# A nanobody against the GntR-family regulator YhcF

The surface this nanobody covers on YhcF, a DNA-binding transcriptional regulator from Tissierellia, is mostly helical. It combines hydrophobic side chains, glutamates, lysines and a short stretch where glycines leave the backbone accessible.

The target sequence, which may be one domain of the protein: MDFNEDRPIFLQLAEIFIHELVSGQIKKSEKLPSVREIAKTYKVNPNTVARSIDELVGTGLFEVKRGMGTYVIDDEAIIKEKRRSYIKKRIKTTLEEFENLGIDKSEFINLIMENNNGDNSDSR

The starting nanobody: EVQLVESGGGLVQPGGSLRLSCAASGFLFDFFGMSWVRQAPGKGLEWVSYISYDGDDTNYADSVKGRFTISRDNSKNTLYLQMNSLRAEDTASYYCARGLQRSGRLDVWGQGTLVTVSS

The two are predicted to dock like this:
Amino acid sequence: MDFNEDRPIFLQLAEIFIHELVSGQIKKSEKLPSVREIAKTYKVNPNTVARSIDELVGTGLFEVKRGMGTYVIDDEAIIKEKRRSYIKKRIKTTLEEFENLGIDKSEFINLIMENNNGDNSDSR
Amino acid sequence: EVQLVESGGGLVQPGGSLRLSCAASGFLFDFFGMSWVRQAPGKGLEWVSYISYDGDDTNYADSVKGRFTISRDNSKNTLYLQMNSLRAEDTASYYCARGLQRSGRLDVWGQGTLVTVSS
């Protein structure tokens, strides 16, 4: 795994686990690998991993169970809400990129609908 | 290295308006609730307002309800406070702060921006 040098490694590592949760690769109540295992897998300092775990716990999506490790919370509703918010942020960022290209929100939505209709029109 | 940088403070007359901004970096901004807290000269900290991670829930101190509006733009990692109908008692240093989601504790603070309301 290659990290971007312009951003803190601990933050990028935290984003990997957030992405795995949002995508469903890890699920509610699932245990994360240990600090040592994560450090080995991603070739990062254990202190960096600990910092990442602190960030993840701070989000409310992960919790540390003393003597047992770090777990995804046992609340599917909260995970679903955070997933939806994360996706909405990605959509808003994408829309801003298209606005920089001269494509506003209404035009973008129309282009999406046009592609779906075109696909349906071609199929018989 | 969580960083919060406030801006938009200044001198304003009673009845005036100001908009404060708080630029966030170094953390997953859209996963944390945020607060504004103020400190009048020689006084203690007074919580002003809270906004949830997604912006759907807001809360205000009674002293500012109806005059202040908290908001956030998660695509720009920025927190805002629109302050209207300003009064002399609103004179304070205003801080933005990150809240831990489970405890609600404010764990990271900005440097503050000074708002002075005087005629």

All structures and binding outcomes here are computational estimates, and none has been measured. Numbering is sequential along each chain and follows no antibody scheme. Each step alters the reference, meaning the best design so far.

## Step 1: arginine 102 to tyrosine

The binder's Arg102, in CDR3, rests against target Gly60 and forms a salt bridge with Glu63. One would expect the tyrosine variant to bind far more weakly than the reference. It has no reliable pose, so the lost charge pair is only a possible contributor in this setting.

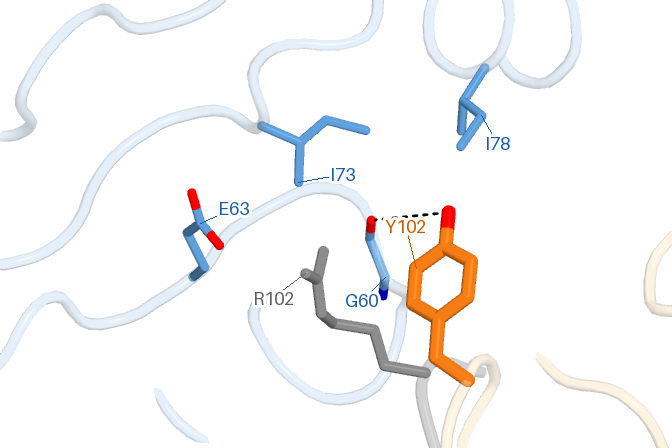
Arginine 102 to tyrosine, with the old side chain gray, the new one orange, and target residues, including Gly60 and Glu63, blue. Here and below, any dashes link polar atoms that lie close in one sampled model; some don't hold up in repeat predictions, and the text doesn't count them.

## Step 2: phenylalanine 31 to isoleucine, arginine 102 to valine

Phe31, in CDR1, nestles among target Ile18, Thr59, Leu61, Lys82 and Tyr86, while Arg102 pairs with target Glu63. In the predictions, these substitutions appear to compromise binding severely. The variant cannot be placed with confidence. Isoleucine may underfill the ring's space, but neither change is tested alone.

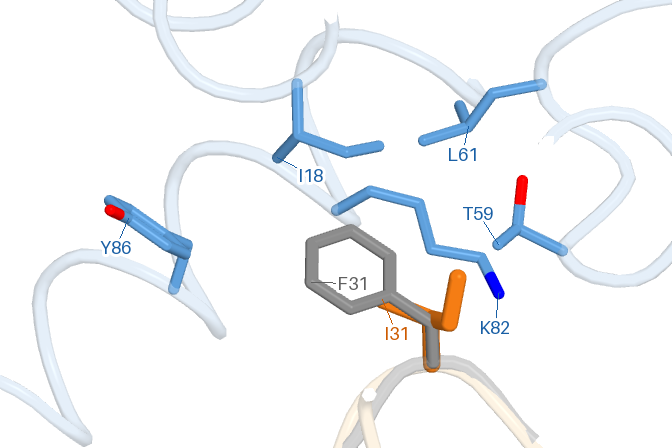
Phenylalanine 31 to isoleucine, overlaid on the reference pose, among target Ile18, Leu61 and Tyr86.

## Step 3: phenylalanine 32 to arginine, arginine 98 to glutamate

Phe32 in CDR1 lies against target Glu55, Gly58 and Thr59, and Arg98 in CDR3 forms a salt bridge with that same glutamate. As for binding, the prediction is a much looser hold. No dependable pose emerges, though repulsion between the new glutamate and target Glu55 is plausible, as is lost aromatic packing.

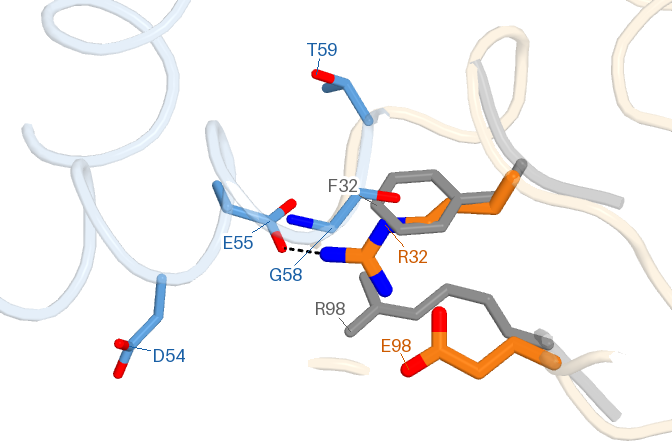
Phenylalanine 32 to arginine and arginine 98 to glutamate, near target Asp54, Glu55 and Thr59.

## Step 4: leucine 28 to phenylalanine

Leu28, in CDR1, touches target Leu11, Glu15, Ile18 and Glu55, with a backbone hydrogen bond to Glu55. For this binder, phenylalanine is predicted to hinder binding.

The ring meets target Ala14, Glu15 and Ile18 but gives up Leu11 and Glu55. Binder Phe32 also loses target Glu55, and framework Ser75 loses its hydrogen bond to target Glu96. With the loop as it stands, the larger residue seems to shift the whole fit.

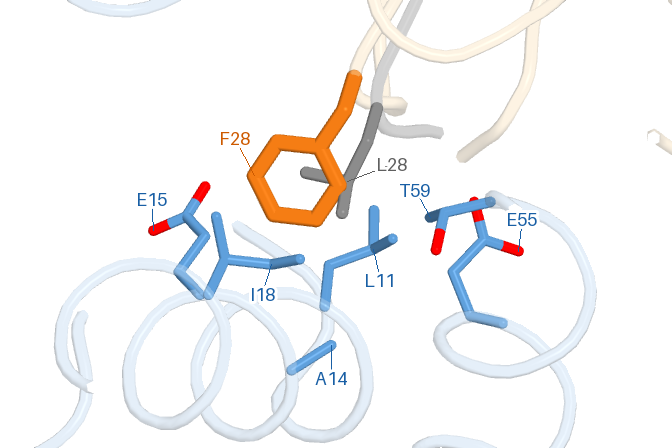
Leucine 28 to phenylalanine, beside target Leu11, Ala14, Ile18 and Glu55.

## Step 5: tyrosine 53 to phenylalanine, arginine 102 to tyrosine

Tyr53, in CDR2, leans on target Lys82 and Ser85, and Arg102 contacts target Gly60 and Glu63. One would expect this variant to bind more weakly than the reference. The loss is smaller than in step 1, so removing the hydroxyl at 53 may soften it, but neither pose is certain enough to show how.

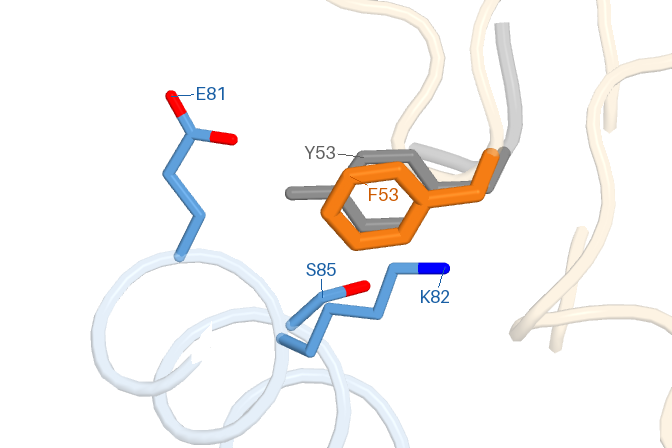
Tyrosine 53 to phenylalanine, beside target Glu81, Lys82 and Ser85.

## Step 6: phenylalanine 27 to asparagine, glutamine 101 to leucine

Phe27 in CDR1 only grazes target Leu11 and Glu55. Gln101 in CDR3 touches target Thr59 and makes a backbone-to-backbone hydrogen bond with Gly58. As modelled, the pair appears to weaken binding greatly. The pose is unresolved. Leucine retains the backbone atoms for that bond, so altered loop shape or packing may be responsible.

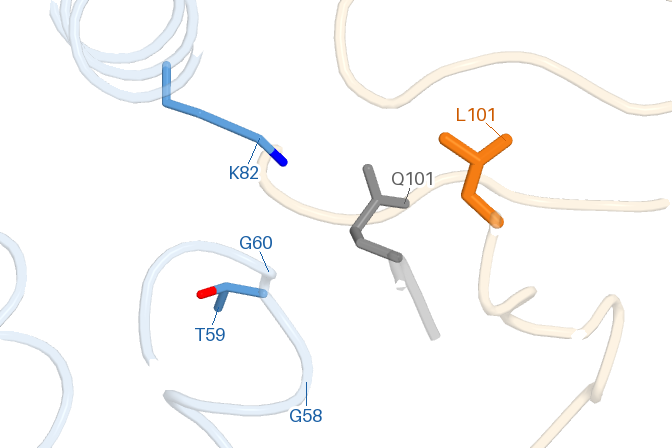
Glutamine 101 to leucine, overlaid on the reference pose, near target Gly58 and Thr59.

## Step 7: leucine 28 to threonine

A smaller, polar residue replaces the leucine that touches target Leu11, Glu15, Ile18 and Glu55. Here the computed result is far looser binding. No trustworthy pose is available, but threonine probably offers too little hydrophobic surface for this patch.

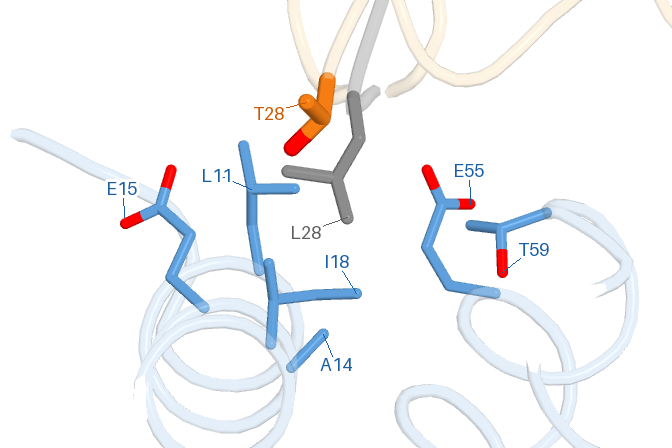
Leucine 28 to threonine, overlaid on the reference pose, near target Leu11, Glu15 and Ile18.

## Step 8: leucine 28 to phenylalanine, leucine 100 to methionine

Leu28 covers the patch around target Ile18, whereas Leu100 in CDR3 just brushes target Gly58. For this binder, the combination is predicted to hinder binding severely. The drop exceeds that in step 4, suggesting an added cost from methionine, which the uncertain pose cannot explain.

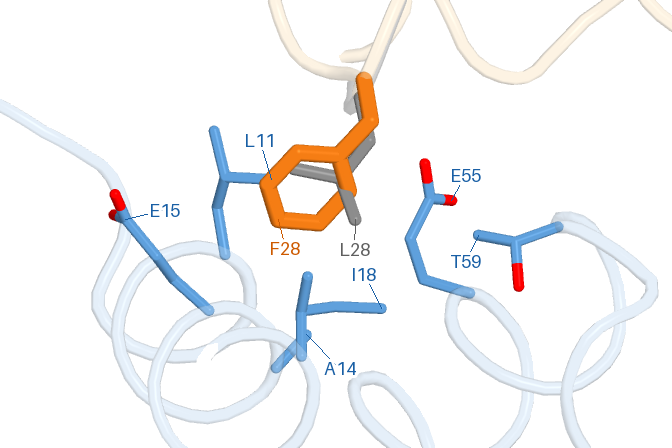
Leucine 28 to phenylalanine, with target Leu11, Ala14, Glu15 and Ile18.

## Step 9: phenylalanine 27 to alanine, leucine 28 to isoleucine

Phe27 skims target Leu11 and Glu55, both of which Leu28 contacts more fully. One would expect weaker binding from this variant. Its placement is unreliable, but losing the ring or branching closer to the backbone could disturb CDR1. The starting design remains the reference.

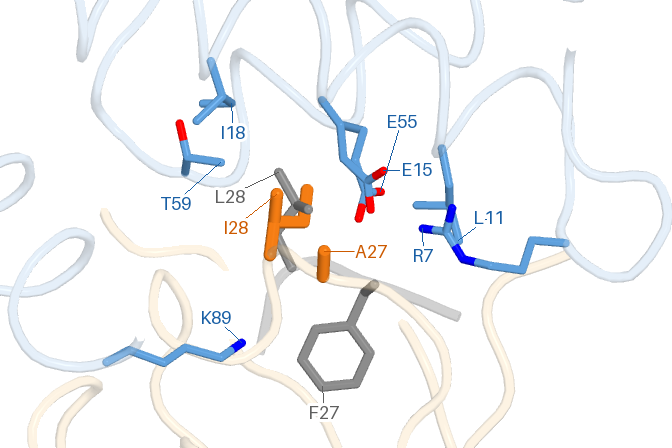
Phenylalanine 27 to alanine and leucine 28 to isoleucine, near target Leu11, Ile18 and Glu55.

## Step 10: leucine 100 to asparagine, arginine 102 to tyrosine

Leu100 hardly reaches target Gly58, and Arg102 holds its salt bridge with target Glu63. By the calculations, the pair appears to boost binding, and it becomes the reference.

Asn100 remains marginal, Tyr102 settles against target Val57, and framework Asp73 no longer sits close to the like-charged target Glu96. Only Asn100 distinguishes this variant from step 1, so it makes the difference when Tyr102 is present. Its contacts do not explain why, though a small polar residue may let CDR3 settle differently.

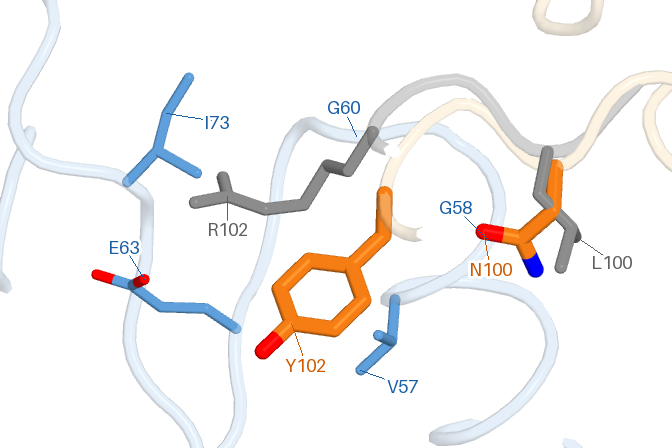
Leucine 100 to asparagine and arginine 102 to tyrosine, near target Val57, Gly58 and Glu63.

## Step 11: phenylalanine 27 to isoleucine, phenylalanine 31 to aspartate

Phe27 is peripheral, near target Leu11 and Glu55, while Phe31 occupies the pocket lined by target Ile18, Leu61 and Tyr86. With these substitutions, predicted binding is much looser. There is no convincing pose. Burying a charge in that pocket is a likely penalty, although the change at 27 may contribute.

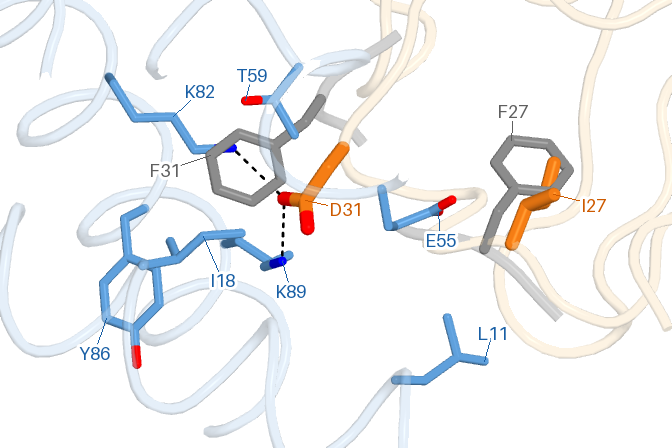
Phenylalanine 27 to isoleucine and phenylalanine 31 to aspartate, with target Leu11, Ile18 and Tyr86.

## Step 12: leucine 28 to lysine, glutamine 101 to threonine

Leu28 lies on the patch containing target Leu11 and Ile18, and Gln101 engages target Gly58 and Thr59. For this binder, the pair is computed to hinder binding greatly. The geometry is uncertain. Lysine may suit the hydrophobic patch poorly despite nearby glutamates, and threonine may distort CDR3.

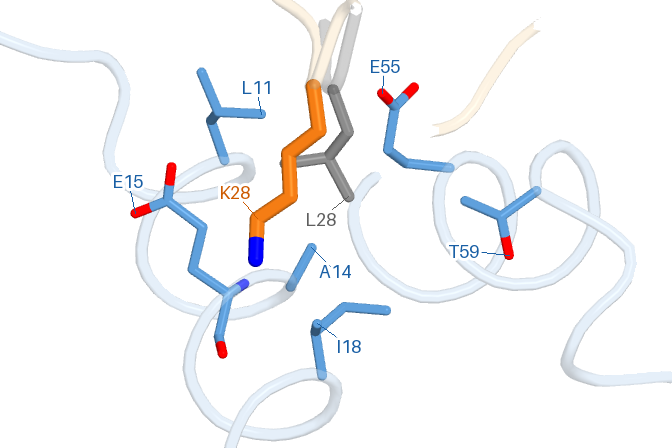
Leucine 28 to lysine, overlaid on the reference pose, near target Leu11, Glu15, Ile18 and Glu55.

## Step 13: asparagine 100 to tyrosine

Asn100 makes only glancing contact with target Gly58. One would expect the tyrosine variant to bind more weakly than the reference.

Tyr100 now presses on Gly58, but binder Gln101 loses target Thr59, and Tyr102 moves from target Val57 to Gly60, Ile78 and Lys82. Bulk at 100 seems to rearrange CDR3 at a cost the new contacts do not repay. Asn100 stays.

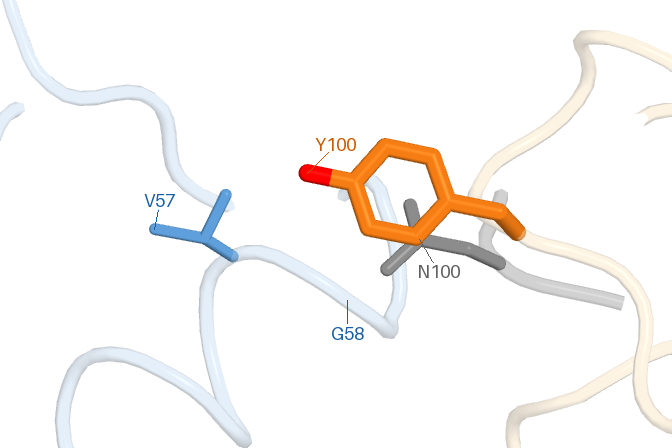
Asparagine 100 to tyrosine, beside target Val57 and Gly58.

## Step 14: aspartate 30 to glutamate

Asp30, in CDR1, lies against target Lys89 and forms a salt bridge with it. In the model, glutamate appears to boost binding greatly, and it joins the reference.

Glu30 keeps the bridge, adding packing against target Tyr86 and a backbone hydrogen bond to Ser85. Binder Tyr53 reaches target Glu81, and framework Asn77 hydrogen-bonds to target Lys89. In exchange, binder Leu28 releases target Leu11 and Glu55, and Asp73 again approaches target Glu96. The extra methylene probably preserves the charge pair while letting the binder sit better along this helix.

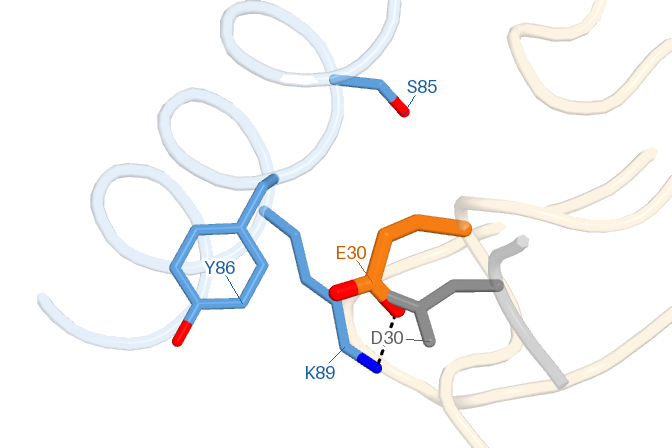
Aspartate 30 to glutamate, beside target Ser85, Tyr86 and Lys89.

## Step 15: glycine 26 to phenylalanine, leucine 28 to phenylalanine

Gly26, in CDR1, scarcely meets target Leu11, and Leu28 now touches target Glu15 and Ile18. As for this pair, the prediction is tighter binding, and both substitutions are kept.

Phe26 covers target Pro8 and Leu11, while Phe28 spans target Leu11, Ala14, Glu15 and Ile18. Unlike in step 4, position 28 has no Glu55 contacts left to lose, which may make the ring easier to accommodate. Neither substitution can be credited alone.

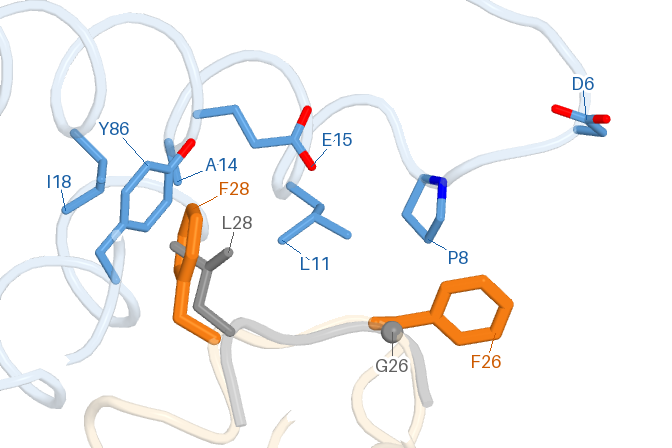
Glycine 26 to phenylalanine and leucine 28 to phenylalanine, near target Pro8, Leu11, Ala14 and Ile18.

## The resulting design

The best design carries Phe26, Phe28, Glu30, Asn100 and Tyr102. Its interface is modelled confidently, and it is predicted to bind far better than the start.

Its sequence: EVQLVESGGGLVQPGGSLRLSCAASFFFFEFFGMSWVRQAPGKGLEWVSYISYDGDDTNYADSVKGRFTISRDNSKNTLYLQMNSLRAEDTASYYCARGNQYSGRLDVWGQGTLVTVSS

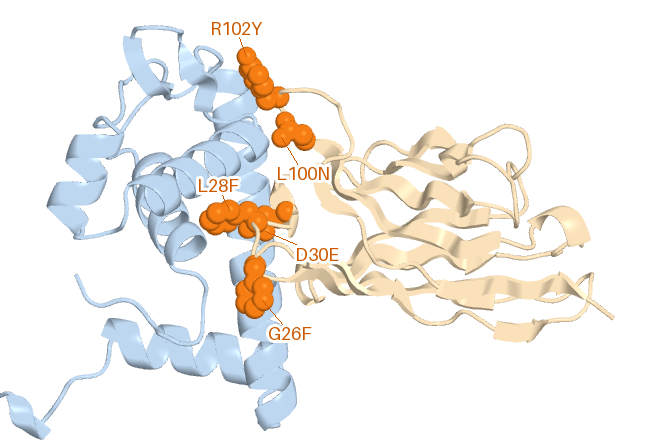
The final complex, with the target pale blue, the binder pale orange and the substituted side chains as orange spheres.

## What this target wants from a binder

The predictions favor an aromatic CDR1: Phe26 and Phe28 together around target Leu11, Phe31 among target Ile18, Leu61 and Tyr86, and Phe32 over target Gly58 and Thr59. At binder position 30, they prefer glutamate to aspartate opposite target Lys89. Tyr53 and framework residues 73 to 77 extend the interface along target Glu81 to Glu96.

In CDR3, the favored design keeps positive Arg98 opposite target Glu55 and Gln101 against the backbone of target Gly58, and it pairs Tyr102 with small, polar Asn100.

The predictions argue against polar residues at 28 and bulky ones at 100. Replacing Phe27, Phe31, Phe32, Arg98 or Gln101 also looks risky, though that evidence comes only from paired substitutions. Phe28 and Tyr102 each fare poorly alone in the starting design, so they are best judged together with their neighbors.